# A nanobody against a DUF721 domain-containing protein

The starting design is a 118-residue nanobody (VHH) that rests its CDR3 loop and part of its framework against a DUF721 domain-containing protein from Comamonadaceae. All structures and binding outcomes described here are computed predictions, not measurements.

Target sequence: MNRRQTPFTLQQAADESPTLAGLMARARDADLRLKAVEDLIPAGMRAGIQAGPAEGSDWCLLVNGSAAAAKLRQLGPMLVTRLRARGWDVATIRIKVRGQPR

Starting nanobody: QVQLQESGGGLVQPGGSLRLSCIASGRTSSIYRMGWFRQVPGKERTFVSGISWDDGSTYYVNSVKGRFTISRDRAKNTVYLQMNSLKPEDTAVYYCAAKGLVGPYDYWGQGTQVTVSS

Here is the predicted structure of the unmutated complex.
Amino acid sequence: MNRRQTPFTLQQAADESPTLAGLMARARDADLRLKAVEDLIPAGMRAGIQAGPAEGSDWCLLVNGSAAAAKLRQLGPMLVTRLRARGWDVATIRIKVRGQPR
Amino acid sequence: QVQLQESGGGLVQPGGSLRLSCIASGRTSSIYRMGWFRQVPGKERTFVSGISWDDGSTYYVNSVKGRFTISRDRAKNTVYLQMNSLKPEDTAVYYCAAKGLVGPYDYWGQGTQVTVSS
């Protein structure tokens, strides 16, 4: 319904592929969340962190290696506080090691 | 491009109730979620409750679960916060907020004062 109030070409393309539009929006939102907290993450760790998707109030970060994951989990409460201050309704940040548990 | 106007704040005794309303205007087709935040002077603004515009999915912080109910009326571009069993700790300026699909809540009302005091 509301997608047709501003009939931009981008909106029409998204309507033709709802799954693709949803994936792109989730990826962009994840990137904005990471940017909002990146100054709280030690610079040496940043290259190994990938923003994952948000599902409801949960947000996921993917990291290389268990040591980085442990350090990032220690930062979790501070990251949640920052995200809430910037307007995201985050309850939990899950830290997952890439390729870890299937 | 989205304007939000809150109403319904006021003074109420502990255990009392208030219903906040927030009317959205402007480019409302861009709204994906609406929510309520609150702020006590000298502290950071904190999230209270949110609702998805499309499917009505809700979220509440633990301190208000069971006491507050968020709802929406899409035809009126309005979100409501029914606040029951109010406590002095709920005293704050309550802000209505909205966000699009991408990014944080970035449209804000001017706030409405809620005071819970004997």

Residues are numbered sequentially along each chain, not by an antibody scheme. In CDR3, L101 and V102 lie against target A25, in a helix, and V102 also meets target R28. The backbone of G103 hydrogen-bonds to target D29 and W88. P104 covers target G87 and W88, in a loop, while Y105 touches G87 and forms a backbone-to-backbone hydrogen bond with it.

Outside CDR3, nanobody R33 in CDR1 forms a salt bridge with target D89. Framework residues F37 and F47 contact target G87 and D89, respectively, and Y59 in CDR2 meets target S57. This design is the first lead, and each mutant is made from and compared with the current lead.

## S29T

The calculation neither favors nor disfavors S29T, and serine stays. Neither residue makes a lasting target contact from this CDR1 position. A hydrogen bond appears elsewhere, between nanobody Y59 and target R84, without evident benefit.

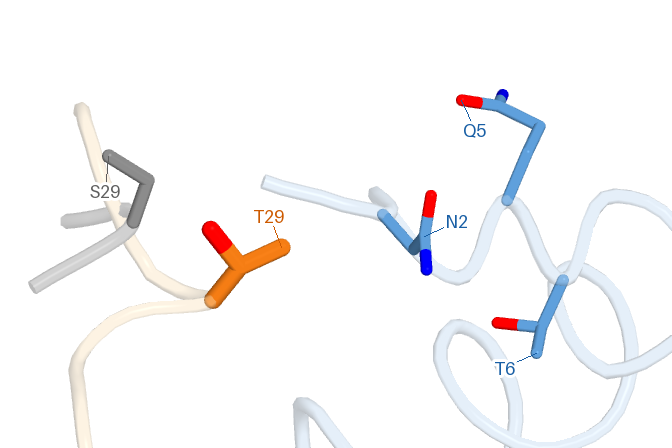
S29T near target N2, Q5 and T6, with the old side chain in gray, the new one in orange and target residues in blue. Each close-up shows one of several predicted models, with close polar atoms joined by dashes; the text follows the consensus of the predictions, so the two can differ.

## V102L

V102L, in CDR3, is disfavored by the calculation. Valine sits against target A25 and R28, whereas the leucine mutant cannot be placed on the target with confidence. Leucine is also hydrophobic, but it is longer and branches farther from the backbone, so the fit against the helix may depend on shape.

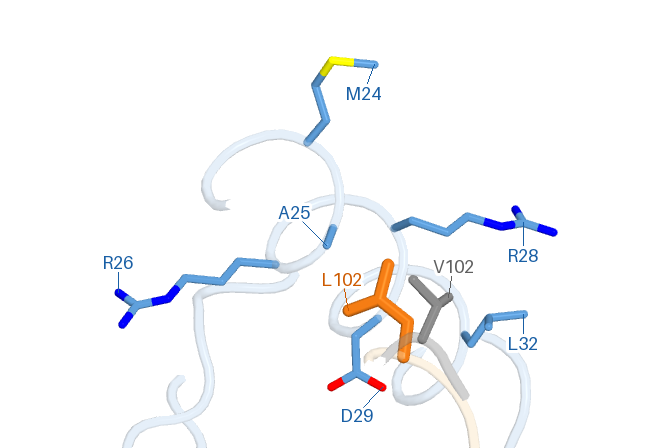
V102L laid onto the earlier design's pose, with target A25, R26, R28 and D29.

## P104I

The calculation disfavors P104I. The CDR3 proline lies against target G87 and W88, and with isoleucine no reliable binding arrangement emerges. Isoleucine offers a nonpolar surface but lacks the ring that restrains the backbone and probably helps shape the loop.

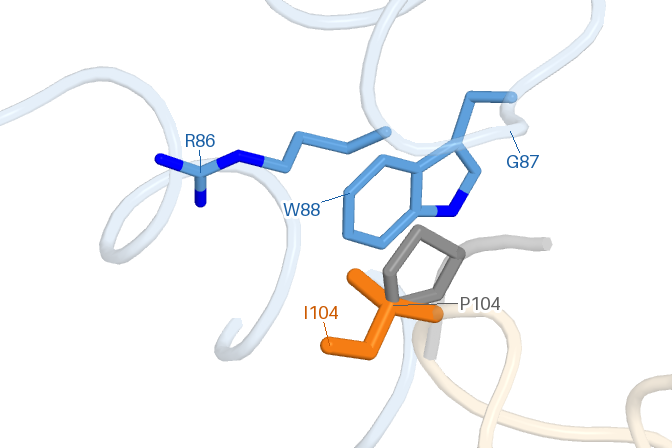
P104I beside target R86, G87 and W88.

## G103F

Placing an aromatic ring in CDR3 with G103F is disfavored. Glycine brings its backbone within hydrogen-bonding distance of target D29 and W88, while the mutant's position is uncertain. A side chain may obstruct that approach, or prevent a turn that glycine makes easily.

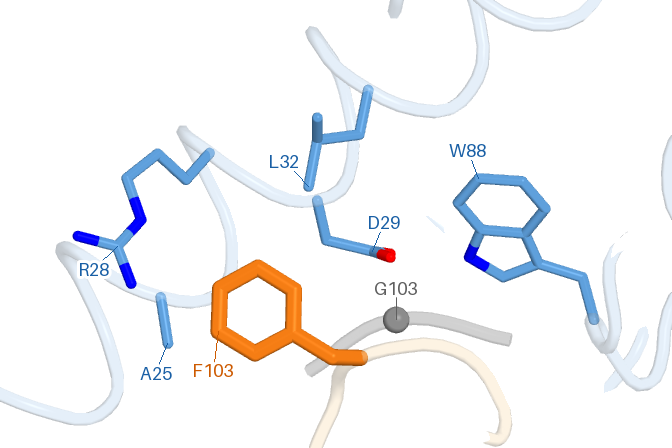
G103F with target A25, R28, D29, L32 and W88.

## P104M

P104M is disfavored relative to the current lead, still the starting design. Proline's contact with target G87 and W88 gives way to a poorly defined complex. Methionine is flexible enough to adapt to many nonpolar surfaces, which suggests that proline's compact, rigid shape matters more than hydrophobicity alone.

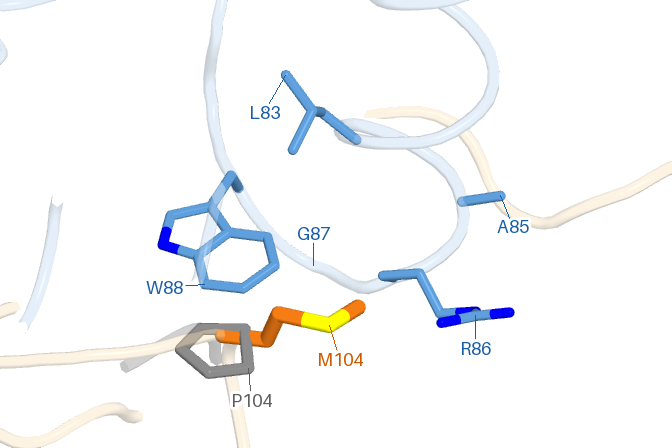
P104M superimposed on the earlier design's pose, near target R86, G87 and W88.

## Y59F

Y59F is favored by the calculation and becomes the current lead. Without its hydroxyl, the CDR2 ring keeps its contact with target S57 and also reaches A91, whose methyl group suits a nonpolar partner. The nanobody shifts on the target, and its Y105 gains a hydrogen bond to target D89. The benefit could come from the local packing, the more distant bond or both.

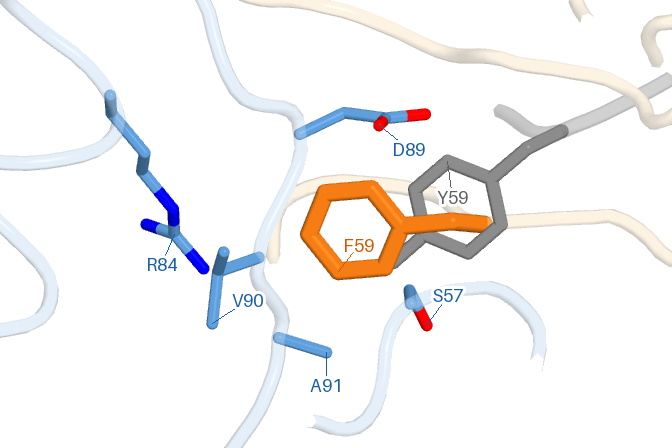
Y59F with target S57, R84, D89, V90 and A91.

## P104G

The calculation strongly disfavors P104G. In the current lead, proline still covers target G87 and W88, but the mutant has no dependable placement. Glycine removes the contact surface and frees the backbone, which probably makes CDR3 more costly to order against the target.

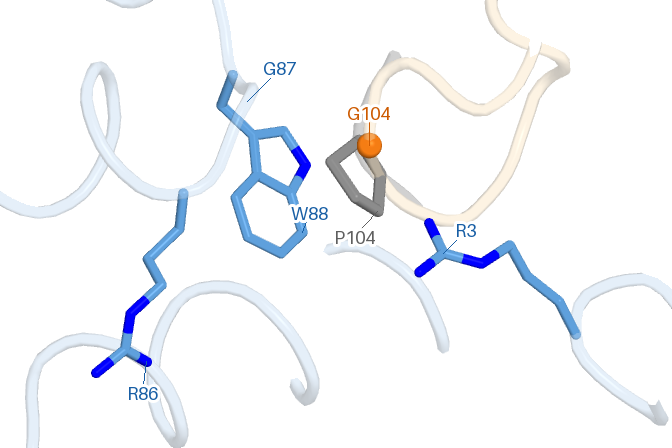
P104G laid onto the earlier design's pose, with target R86, G87 and W88.

## Y105N

Y105N, in CDR3, is strongly disfavored. Tyrosine lies against target G87 and D89, bonding to the first through the backbone and hydrogen-bonding to the second as well. With asparagine, the complex is no longer confidently predicted. Its amide can form hydrogen bonds, but probably lacks the reach and broad surface of the phenol ring.

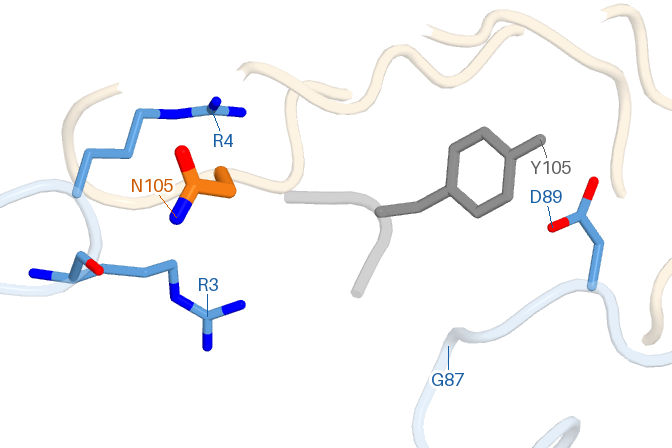
Y105N overlaid on the earlier design's pose, near target G87 and D89.

## G103R

G103R is disfavored by a wide margin. Glycine's backbone hydrogen-bonds to target D29 in the current lead. Arginine could in principle pair with that acid, yet the mutant finds no well-defined position. Any attraction between the charges seems to be outweighed by crowding or a change in loop shape.

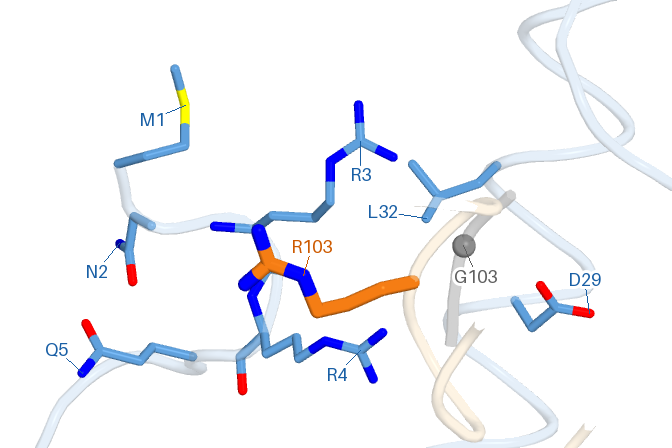
G103R laid onto the earlier design's pose, with target D29, L32 and the N-terminal residues M1 to Q5.

## P104Y

The P104Y mutant is heavily disfavored by the calculation. Proline's fit against target G87 and W88 has no trustworthy counterpart in the mutant, although tyrosine can stack with tryptophan in other settings. Branched, flexible, minimal and aromatic replacements have all lost ground, pointing to a need for proline's own geometry.

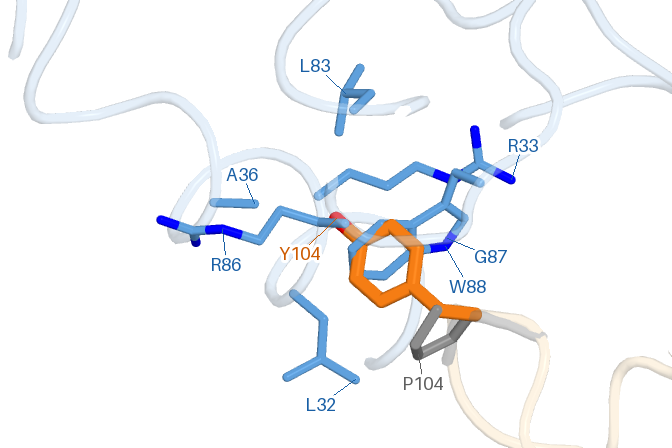
P104Y superimposed on the earlier design's pose, among target L32, R86, G87 and W88.

## G103S

The calculation strongly disfavors G103S. Where glycine offers a backbone hydrogen bond to target D29, serine leaves the binding arrangement unresolved. Since this small side chain is disfavored along with phenylalanine and arginine, the position probably requires either glycine's backbone angles or the absence of any side chain.

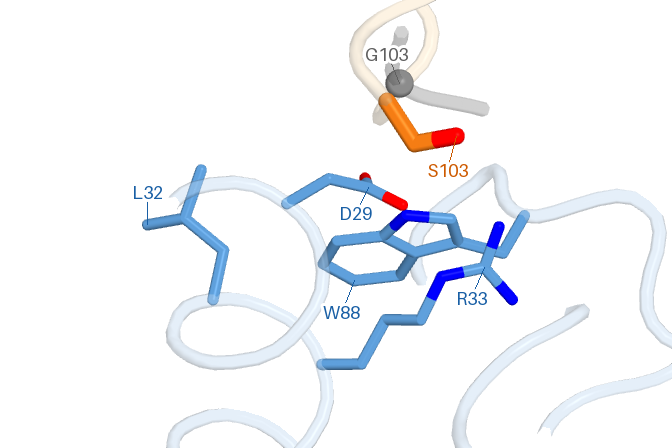
G103S beside target D29, L32, R33 and W88.

## L101Q

L101Q is strongly favored by the calculation and joins Y59F in the current lead. Glutamine touches target A25 from CDR3, just as leucine does, so the contact changes lie elsewhere. Nanobody R33 gains a hydrogen bond to the backbone of target G56, and framework E44 and T46 come against target A85 and R84, respectively. In exchange, R33 loses its packing against target D89, and nanobody F59 leaves target A91.

A polar residue may suit position 101 better and let the nanobody settle with more framework engaged. The local contact does not explain the size of the gain.

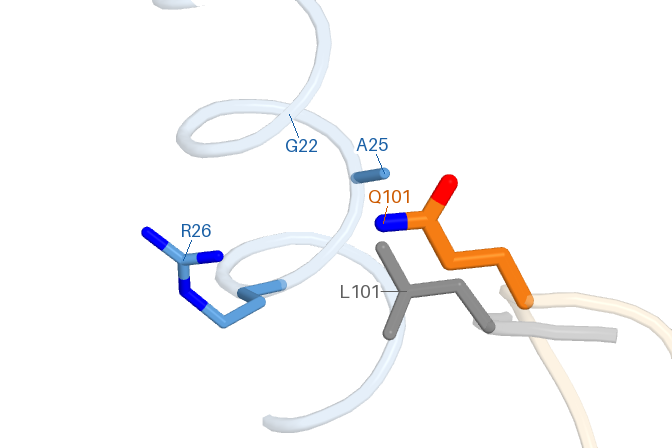
L101Q with target G22, A25 and R26.

## Y105F

Removing a hydroxyl with Y105F is strongly disfavored. Phenylalanine preserves the backbone bond to target G87 and the packing against G87 and D89, but the hydrogen bond to D89 disappears. Nanobody R33 also loses its bond to target G56, T46 leaves target R84, and F59 trades target G56 for A91.

The same chemical change is favored at position 59. At 105, however, the hydroxyl has a charged partner, and that bond appears to help orient the wider interface.

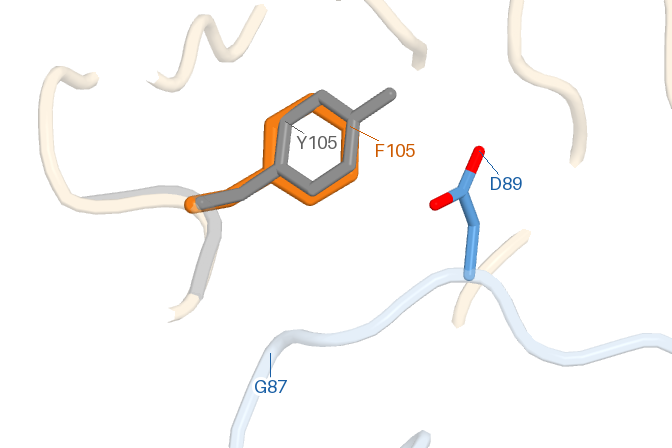
Y105F beside target G87 and D89.

## Y105R

Y105R is disfavored by a large margin. Tyrosine's packing and hydrogen bonds with target G87 and D89 give way to an uncertain complex. A salt bridge to D89 is chemically plausible, but a long, flexible arginine probably cannot reproduce the placement of a hydroxyl on a rigid ring.

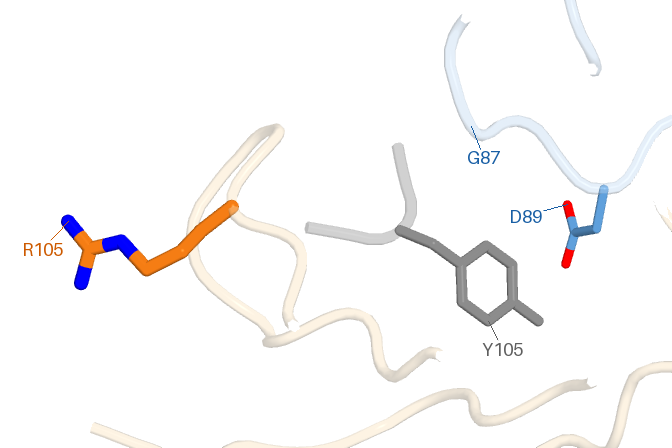
Y105R laid onto the earlier design's pose, with target G87 and D89.

## Y105K

The calculation strongly disfavors Y105K. No convincing arrangement replaces tyrosine's contacts with target G87 and D89. Together with the asparagine, phenylalanine and arginine mutants, this suggests that the site needs both ring and hydroxyl, and that positive charge is no substitute.

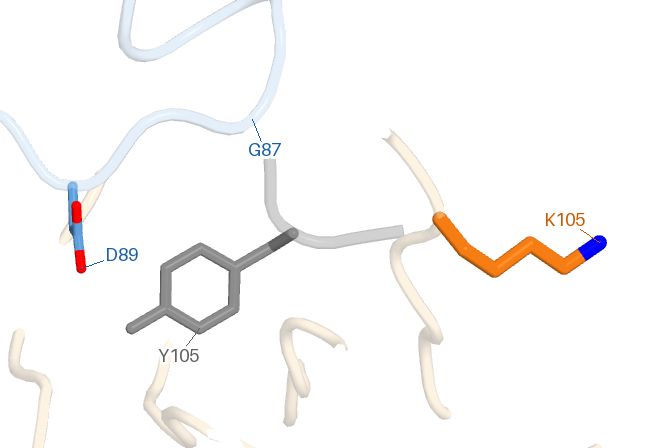
Y105K overlaid on the earlier design's pose, beside target G87 and D89.

## G100L

G100L is favored and is carried forward with Y59F/L101Q. Neither glycine nor leucine holds a steady target contact from this CDR3 position, but the surrounding interface changes. Nanobody K99 gains a salt bridge with target D89, and T46 gains a hydrogen bond to target R84. Nanobody Q101 leaves target A25, and V102 leaves both A25 and R28. Leucine may act indirectly, restricting the loop to shapes that present K99 to the acid.

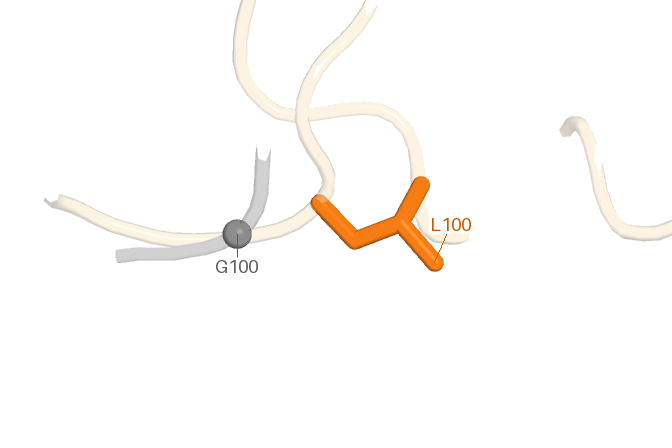
G100L, with no target residue close enough to be drawn.

## V102G

V102G is strongly disfavored by the calculation. In the current lead, valine rests against target R26 and D29, whereas glycine only grazes A25 and D29. The hydrogen bond between nanobody T46 and target R84 is also lost. Alongside V102L, this suggests that valine is about the size needed to fill the space beside the helix.

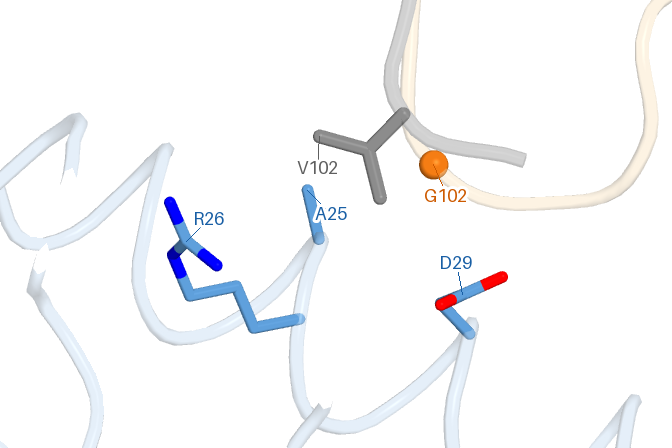
V102G with target A25, R26 and D29.

## Y59F/G100L/L101Q

The best design overall is Y59F/G100L/L101Q. It is strongly favored over the starting nanobody, and its interface is predicted with confidence.

Final nanobody: QVQLQESGGGLVQPGGSLRLSCIASGRTSSIYRMGWFRQVPGKERTFVSGISWDDGSTFYVNSVKGRFTISRDRAKNTVYLQMNSLKPEDTAVYYCAAKLQVGPYDYWGQGTQVTVSS

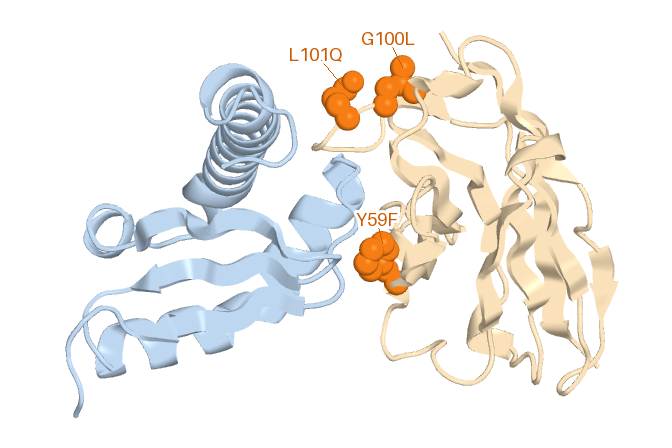
The final complex, with the target in pale blue, the nanobody in pale orange and the side chains that differ from the start as orange spheres.

## What the target asks of a binder

The predictions favor an interface built around the target's G87–W88–D89 loop. D89 takes salt bridges from nanobody R33 and K99 and a hydrogen bond from Y105. G87, having no side chain, allows a close approach by nanobody F37, P104 and W108 and by the Y105 backbone. F37 and P104 also meet target W88.

Around this center, framework T46 and F47 engage target R84, and E44 touches target A85. Nanobody R33 bonds to the backbone of target G56, F59 lies against target G56 and S57, and V102 fits against the target helix at R26 and D29.

Among the residues compared, the predictions favor compact valine at 102, glycine at 103, rigid proline at 104 and tyrosine, with its hydroxyl, at 105. They argue against resizing 102, adding a side chain at 103, replacing the proline, or placing a positive charge at 103 or 105 simply because an acid is near. The predicted gains come from outside this segment: a nonpolar ring at 59, leucine at 100 and polar glutamine at 101, the last two apparently helping other residues reach the target.